# A nanobody against the helices and loops of a thioredoxin domain

A phenylalanine, placed where a helix gives way to a loop, marked the site on this target, a thioredoxin domain-containing protein from Chloroflexota. The binder was a 116-residue nanobody. Every structure and binding effect described here came from prediction rather than measurement.

Target sequence: MAGTEITLSELRGTPVVLNFWDTHCSYCQPQLVYLEQAAEQSDGEIAIIAVDIGETLSRVKQSFGDYKLHFTVALDTDAQVSYKYNVQYTPTTFFIDSGGVIRAIKIGASEMELWAGIETIRGPTP

Starting nanobody: EVQLVESGGGQVETGGSLRLSCQASGSISTIFIMAWFRQRPGKEREFVATINVGSGIETYGSSVKGRFTISRDNAKSTVYLQMNSLKPEDTAVYYCYALRRGGGSWGQGTQVTVSS

This is the structural model for those sequences.
């Protein structure tokens, strides 16, 4: 997954879980576990993207090796995406419906809040 | 492919200590997070502790912070959970988990019972 480029407009029609993290963030560790578990259960119904803030590919590989998971890891090496989303804490997760509307934002690592957020975007949007 | 085997569970009195071990085998060089989860009677499985294999960064659940310590050996094949000041509410099946290339791997679990 290293070096993958993702454009959010390419995900129209699919609910998106957008998680912001970095390798120094201790509570990002359990959140990544929760994201993988959700990705394994979703069967492609939602797009799960973990955005690594302000780190190079080599830095991520020092901590996470040559990983391949069921969610997408995207690099925000210059932190422009995290800046546009006004991310001030990690982990922070955005729940975006199939129409591109942010329905929830959750700060911190919580399995319960992750699934609650997924439920807000999984169904049909009015 | 990674296999995980927990050991060290058992019965202990309130205030006691136990040390759980998790032996990893197979493609262990592909592991980047090791963790402990637990499932208390009648409850959903919950996070206990994580450790990043590369950075050594540790994270703990709020109910165990200050009492439990996660660690690993230098060979990176065994992860430990040192559990001190045990309480009856720590009674659970404890599971080792590895987040590795290709996804997550679970152990079979080891029972810890804390008696009053």

Numbering runs sequentially along each chain, not by an antibody scheme. Each variant was built on the template, meaning the best design so far, and compared with it. Substitutions are always in the nanobody.

## CDR3 and its neighbours

The first variant was Leu99Phe + Arg101Pro. Leu99 lay against target Leu32, Val33, Glu36 and Leu69, while Arg101 hydrogen-bonded to the target's Asp66 backbone and rested on Tyr67 and Lys68. The pair was predicted to be severely detrimental to binding. No reliable complex emerged, and neither substitution could be singled out.

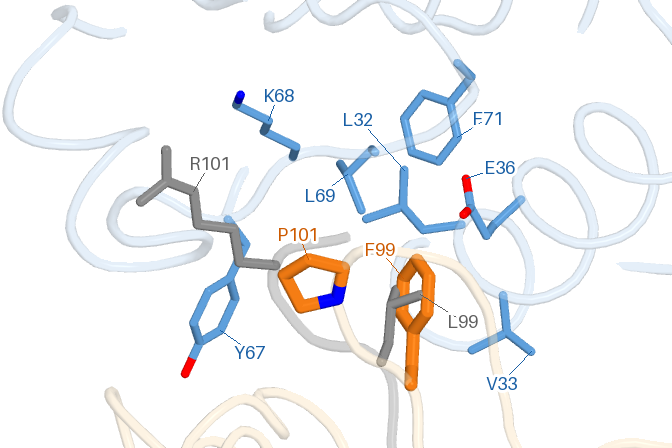
Leu99Phe + Arg101Pro near target Leu32, Val33, Glu36, Tyr67, Lys68 and Leu69, with old side chains gray, new ones orange and target residues blue. Here and below, any dashes link polar atoms that lie close in one sampled model; the text counts only contacts that most of the models share.

Asn52Leu + Arg101Tyr replaced the same arginine and a CDR2 asparagine that grazed target Gln29, Ser63 and Phe64. Given these, the model expected greatly diminished binding. It could not place the nanobody with confidence; losing the arginine's hold on the loop was one possible cause.

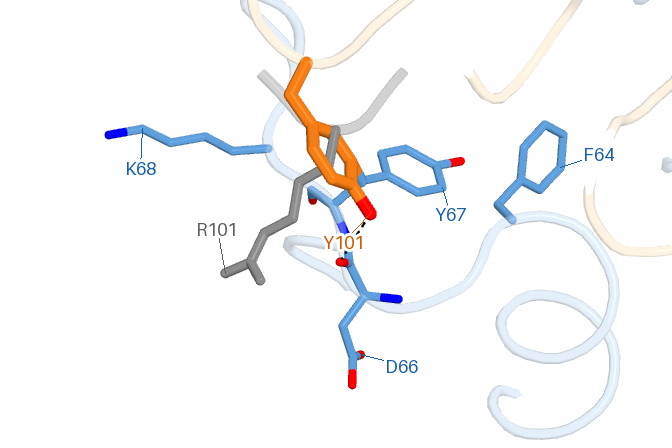
Arg101Tyr beside target Phe64, Asp66, Tyr67 and Lys68.

Arg100Lys exchanged a residue that only brushed target Lys68 and Leu69. When it was modeled, the complex was essentially unaffected, and the template stayed. Lysine kept the charge and the same marginal contacts, which probably explained the indifference.

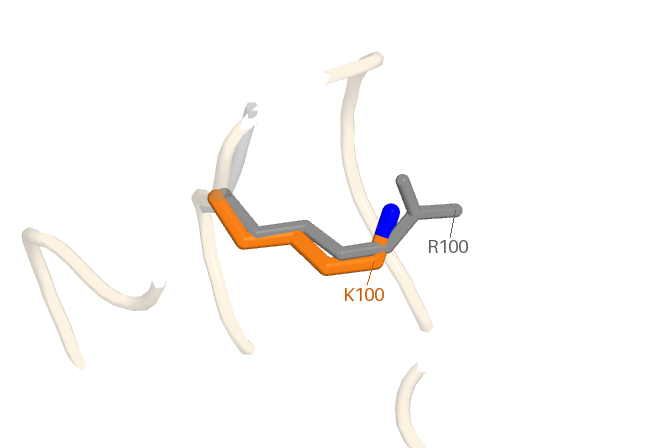
Arg100Lys, with no target residue near enough to be drawn.

Leu99Arg changed only the leucine seated among target Leu32, Val33, Glu36 and Leu69. This variant was predicted to be much the weaker binder, and it had no dependable pose. Despite the nearby glutamate, a long, charged side chain presumably suited this mostly hydrophobic patch poorly.

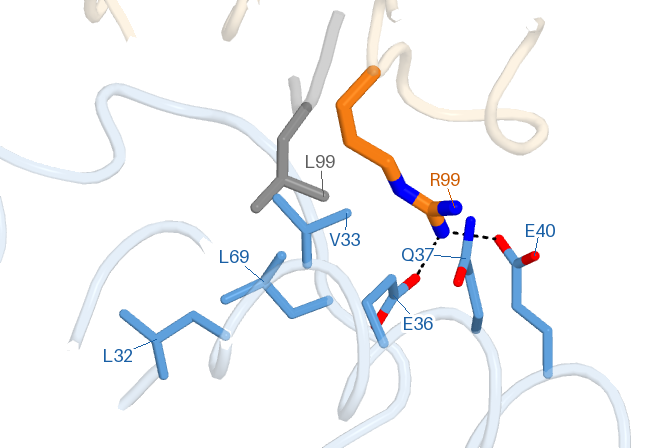
Leu99Arg among target Leu32, Val33, Glu36, Gln37, Glu40 and Leu69.

Gly103Tyr put a ring on a glycine that skimmed target Glu36, Glu40, Lys68, Leu69 and His70. Its computed binding was far inferior, with no trustworthy docking. The flanking Gly102 and Gly104 hydrogen-bonded through their backbones to target Lys68 and Glu40, so this stretch may have needed glycine's smallness or flexibility.

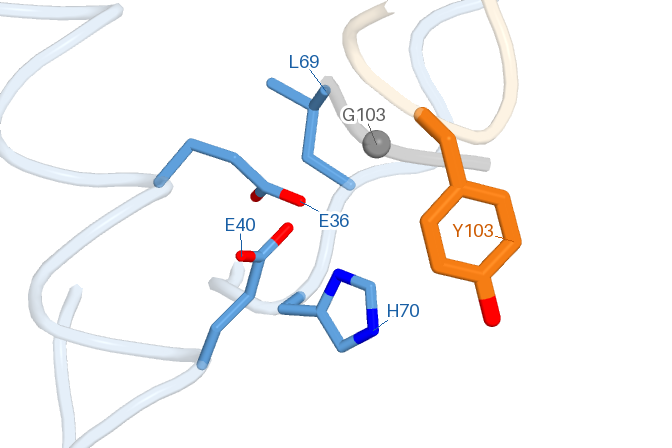
Gly103Tyr near target Glu36, Glu40, Leu69 and His70.

## Around the target's Gln29 and Phe64

Thr59Val altered a CDR2 threonine that hydrogen-bonded to the target's Ser26 backbone and touched Ser26, Tyr27 and Pro30. Afterwards, the nanobody was predicted to bind more loosely. Valine kept the packing but not the bond, and nanobody Ile57 lost touch with target His24. With shape nearly unchanged, the site may have preferred a polar group.

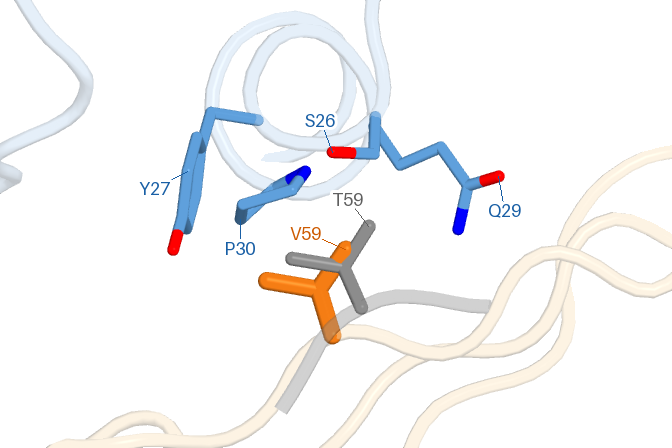
Thr59Val against target Ser26, Tyr27, Gln29 and Pro30.

Phe32Gln + Ile57Val involved both CDR1 and CDR2. Phe32 leaned on target Phe64, Tyr67 and Leu69; Ile57 contacted target His24, Ser26 and Gln29, with a backbone hydrogen bond to the last. The combination was predicted to be detrimental to binding. Glutamine no longer reached Leu69, nor valine His24, and either loss of packing could have been responsible.

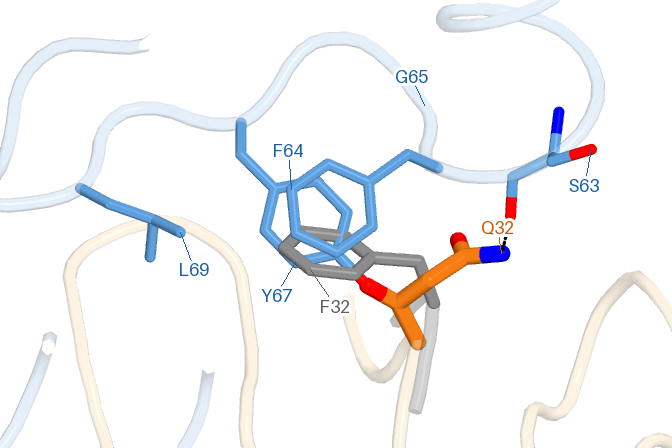
Phe32Gln near target Phe64, Tyr67 and Leu69.

Leu99Trp returned to the leucine facing target Leu32, Val33, Glu36 and Leu69. The model expected sharply diminished binding and found no convincing arrangement. Hydrophobicity alone was apparently insufficient, and the indole was probably too bulky. The starting design remained the template.

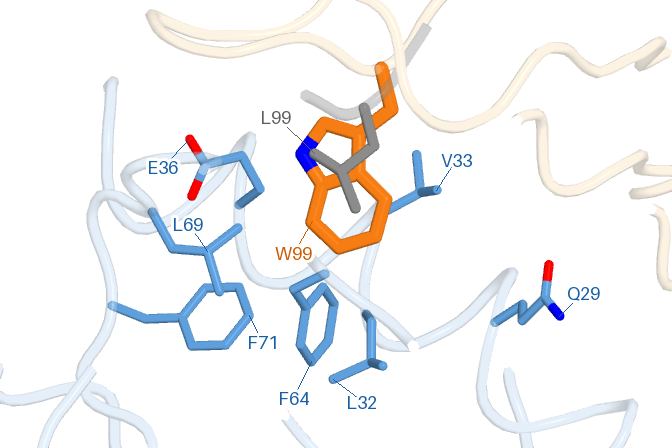
Leu99Trp among target Leu32, Val33, Glu36, Phe64 and Leu69.

Phe32Tyr added a hydroxyl to the ring lying on target Phe64, Tyr67 and Leu69. In the model the complex was stabilized, and this variant became the template. Tyrosine kept the packing and hydrogen-bonded to target Asp66 and the backbones of Tyr67 and Lys68, likely securing the loop. Nanobody Arg101 traded its bond to the Asp66 backbone and its Tyr67 contact for a salt bridge with Asp66, though it came close to the like charge of Lys68.

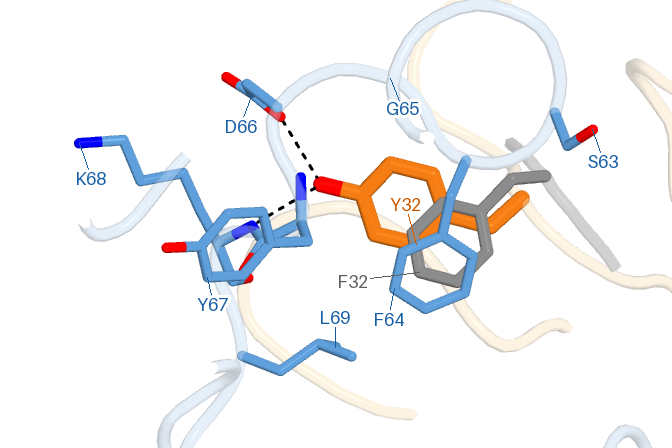
Phe32Tyr with target Phe64, Asp66, Tyr67, Lys68 and Leu69.

Ile33Ala + Arg101Pro removed an isoleucine resting on target Gln29 and the arginine now paired with target Asp66. Against the new template, this was predicted to be a far weaker binder, and no credible complex formed. Proline could not make the salt bridge and may have distorted CDR3, but the lost isoleucine could equally have mattered.

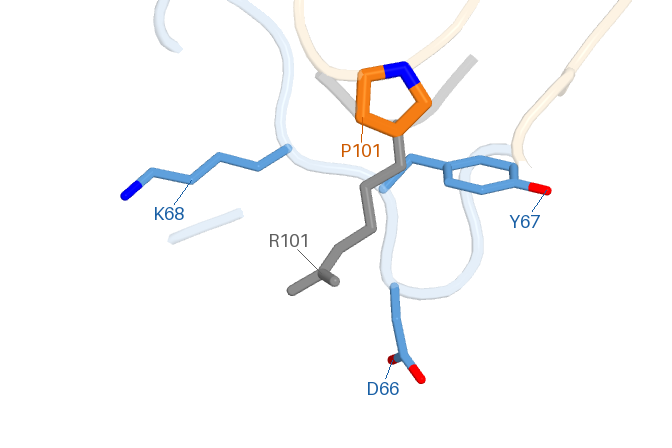
Arg101Pro beside target Asp66, Tyr67 and Lys68.

## The rim of the site and the hydrophobic patch

Gly54Arg + Arg100Lys changed two peripheral residues: Gly54 only just met target Gln62 and Ser63, and Arg100 was as marginal as before. Computed binding was superior, and both substitutions entered the template. Arg54 lay along target Ser63, Phe64 and Gly65, Lys100 stayed peripheral, and nanobody Arg101 no longer crowded the charge of target Lys68. Since Arg100Lys alone had been neutral earlier, the added packing of Arg54 was the likelier source of the gain.

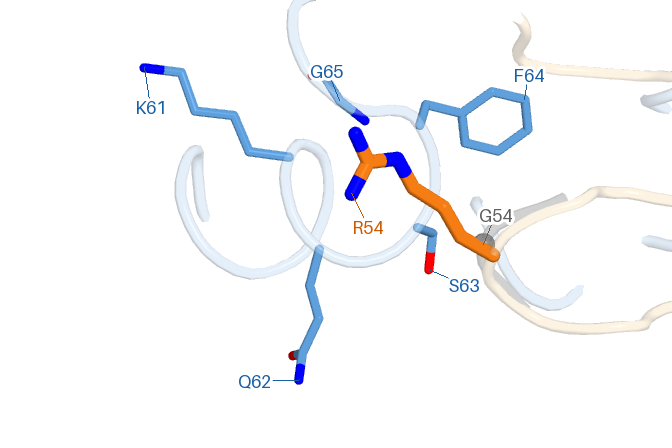
Gly54Arg alongside target Lys61, Gln62, Ser63, Phe64 and Gly65.

Tyr32Leu replaced the tyrosine that sat on target Phe64, Tyr67 and Leu69 and hydrogen-bonded to the Asp66 to Lys68 stretch. The nanobody was then expected to bind less tightly, so tyrosine stayed. Leucine kept those packing partners but none of the hydrogen bonds, supporting the idea that the hydroxyl mattered.

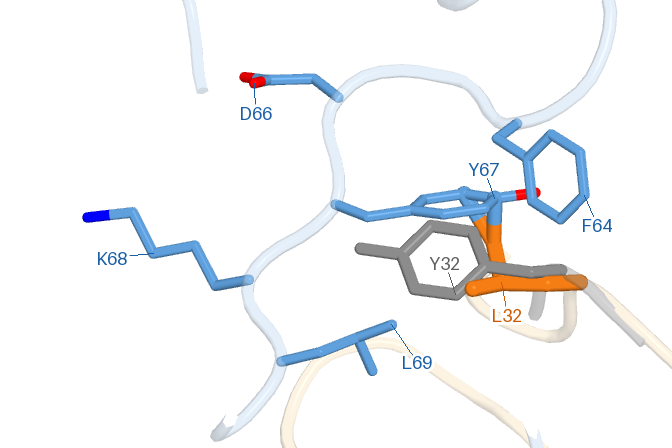
Tyr32Leu near target Phe64, Asp66, Tyr67, Lys68 and Leu69.

Arg54Glu + Ile57Arg reversed the charge lying along target Ser63, Phe64 and Gly65 and replaced the isoleucine on target His24, Ser26 and Gln29. Together they were predicted to be highly detrimental to binding. Glu54 retained only Ser63. Arg57 gained hydrogen bonds to the Thr23 and His24 backbones but left Ser26, and nanobody Tyr60 lost its backbone bond to target Tyr27. The new bonds seemingly did not repay the losses, though blame could not be divided.

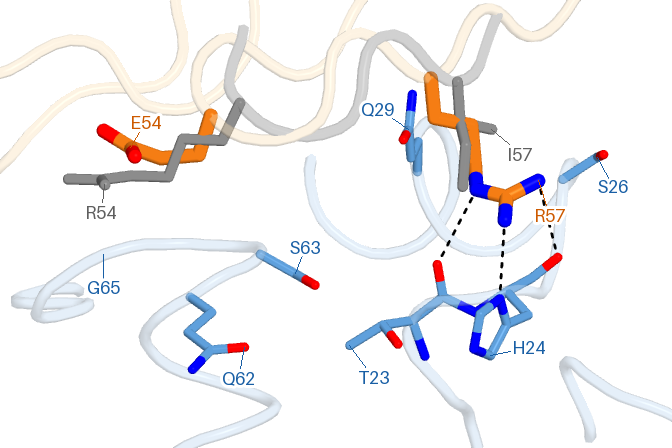
Arg54Glu + Ile57Arg near target Thr23, His24, Ser26, Gln29, Ser63 and Gly65.

Asn52Ser + Thr59Ser shortened two CDR2 side chains. In this template Asn52 hydrogen-bonded to the target's Ser63 backbone, while Thr59 bonded to the Ser26 backbone and touched Ser26, Tyr27 and Pro30. The model expected improved binding, and the pair was carried forward.

Both hydrogen bonds disappeared, as did the contacts of residue 59 with target Pro30 and of Ile57 with target Gln29. In exchange, nanobody Tyr32 settled onto target Gly65 and Asp66, and Thr50 onto Gln29. Smaller side chains may have eased the fit, but the contacts did not clearly explain the gain or credit either serine. The bond to Ser26 was evidently dispensable here, so its loss alone was a doubtful explanation for Thr59Val.

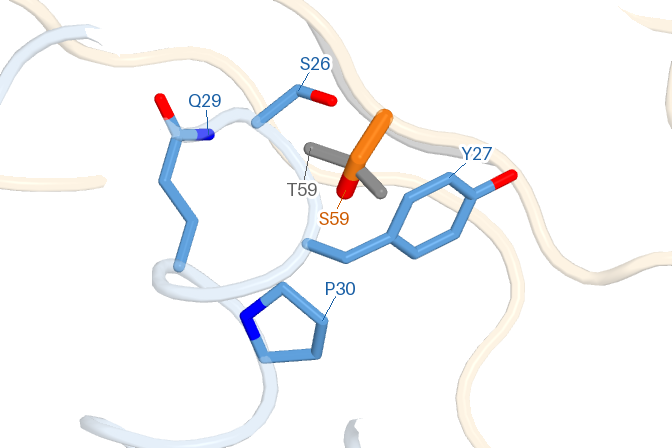
Thr59Ser against target Ser26, Tyr27, Gln29 and Pro30.

Ile51Thr + Leu99Ile changed a residue at the fringe of target Gln29 and the leucine against target Leu32, Val33, Glu36 and Leu69. When modeled, the complex was strongly destabilized, with no reliable pose, and the template was retained. Isoleucine's earlier branching may have fitted the patch badly, or threonine may have unsettled CDR2.

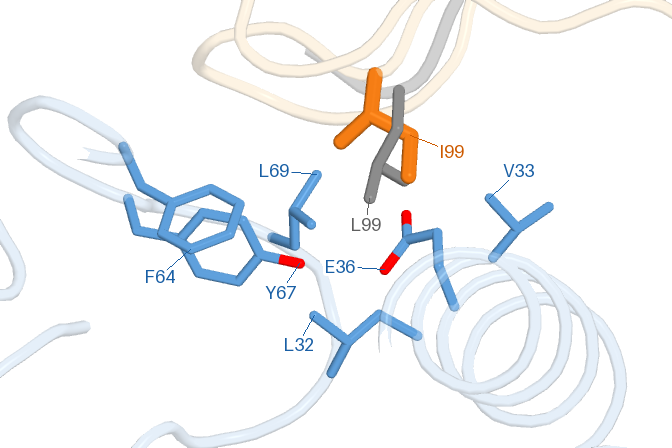
Leu99Ile among target Leu32, Val33, Glu36, Phe64, Tyr67 and Leu69.

## What the target favored

The best design carried Phe32Tyr + Asn52Ser + Gly54Arg + Thr59Ser + Arg100Lys. It was predicted to bind far better than the start, through a confidently modeled interface.

Final nanobody: EVQLVESGGGQVETGGSLRLSCQASGSISTIYIMAWFRQRPGKEREFVATISVRSGIESYGSSVKGRFTISRDNAKSTVYLQMNSLKPEDTAVYYCYALKRGGGSWGQGTQVTVSS

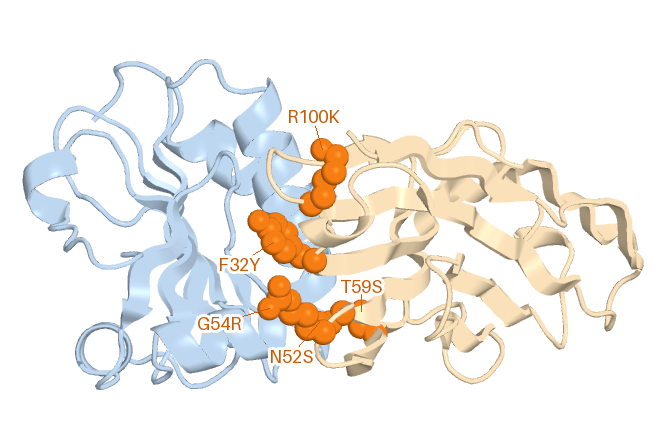
The final complex, with the target pale blue, the nanobody pale orange and side chains that differ from the start as orange spheres.

On the nanobody, the predictions favored tyrosine at 32, offering a ring to target Phe64, Tyr67 and Leu69 and a hydroxyl to the loop around Asp66. They favored leucine at 99 for the patch around target Leu32 and Val33, and glycine at 103. Arginine seemed to suit 54, along target Phe64, and 101, opposite target Asp66, although neither position was varied alone. Serines at 52 and 59 were favored as a pair, and 100 accepted either lysine or arginine.

The rest of the modeled interface rested on nanobody Ile33, Thr50 and Ile57 around target Gln29, Phe37 and Tyr97 on target Val33, Phe47 on target Tyr27 and Pro30, and backbone hydrogen bonds from Tyr60, Gly102 and Gly104. The predictions argued against bulk or charge at 99, a large side chain at 103, valine at 59 and giving up the tyrosine at 32. More tentatively, they discouraged replacing Ile57 or Arg101.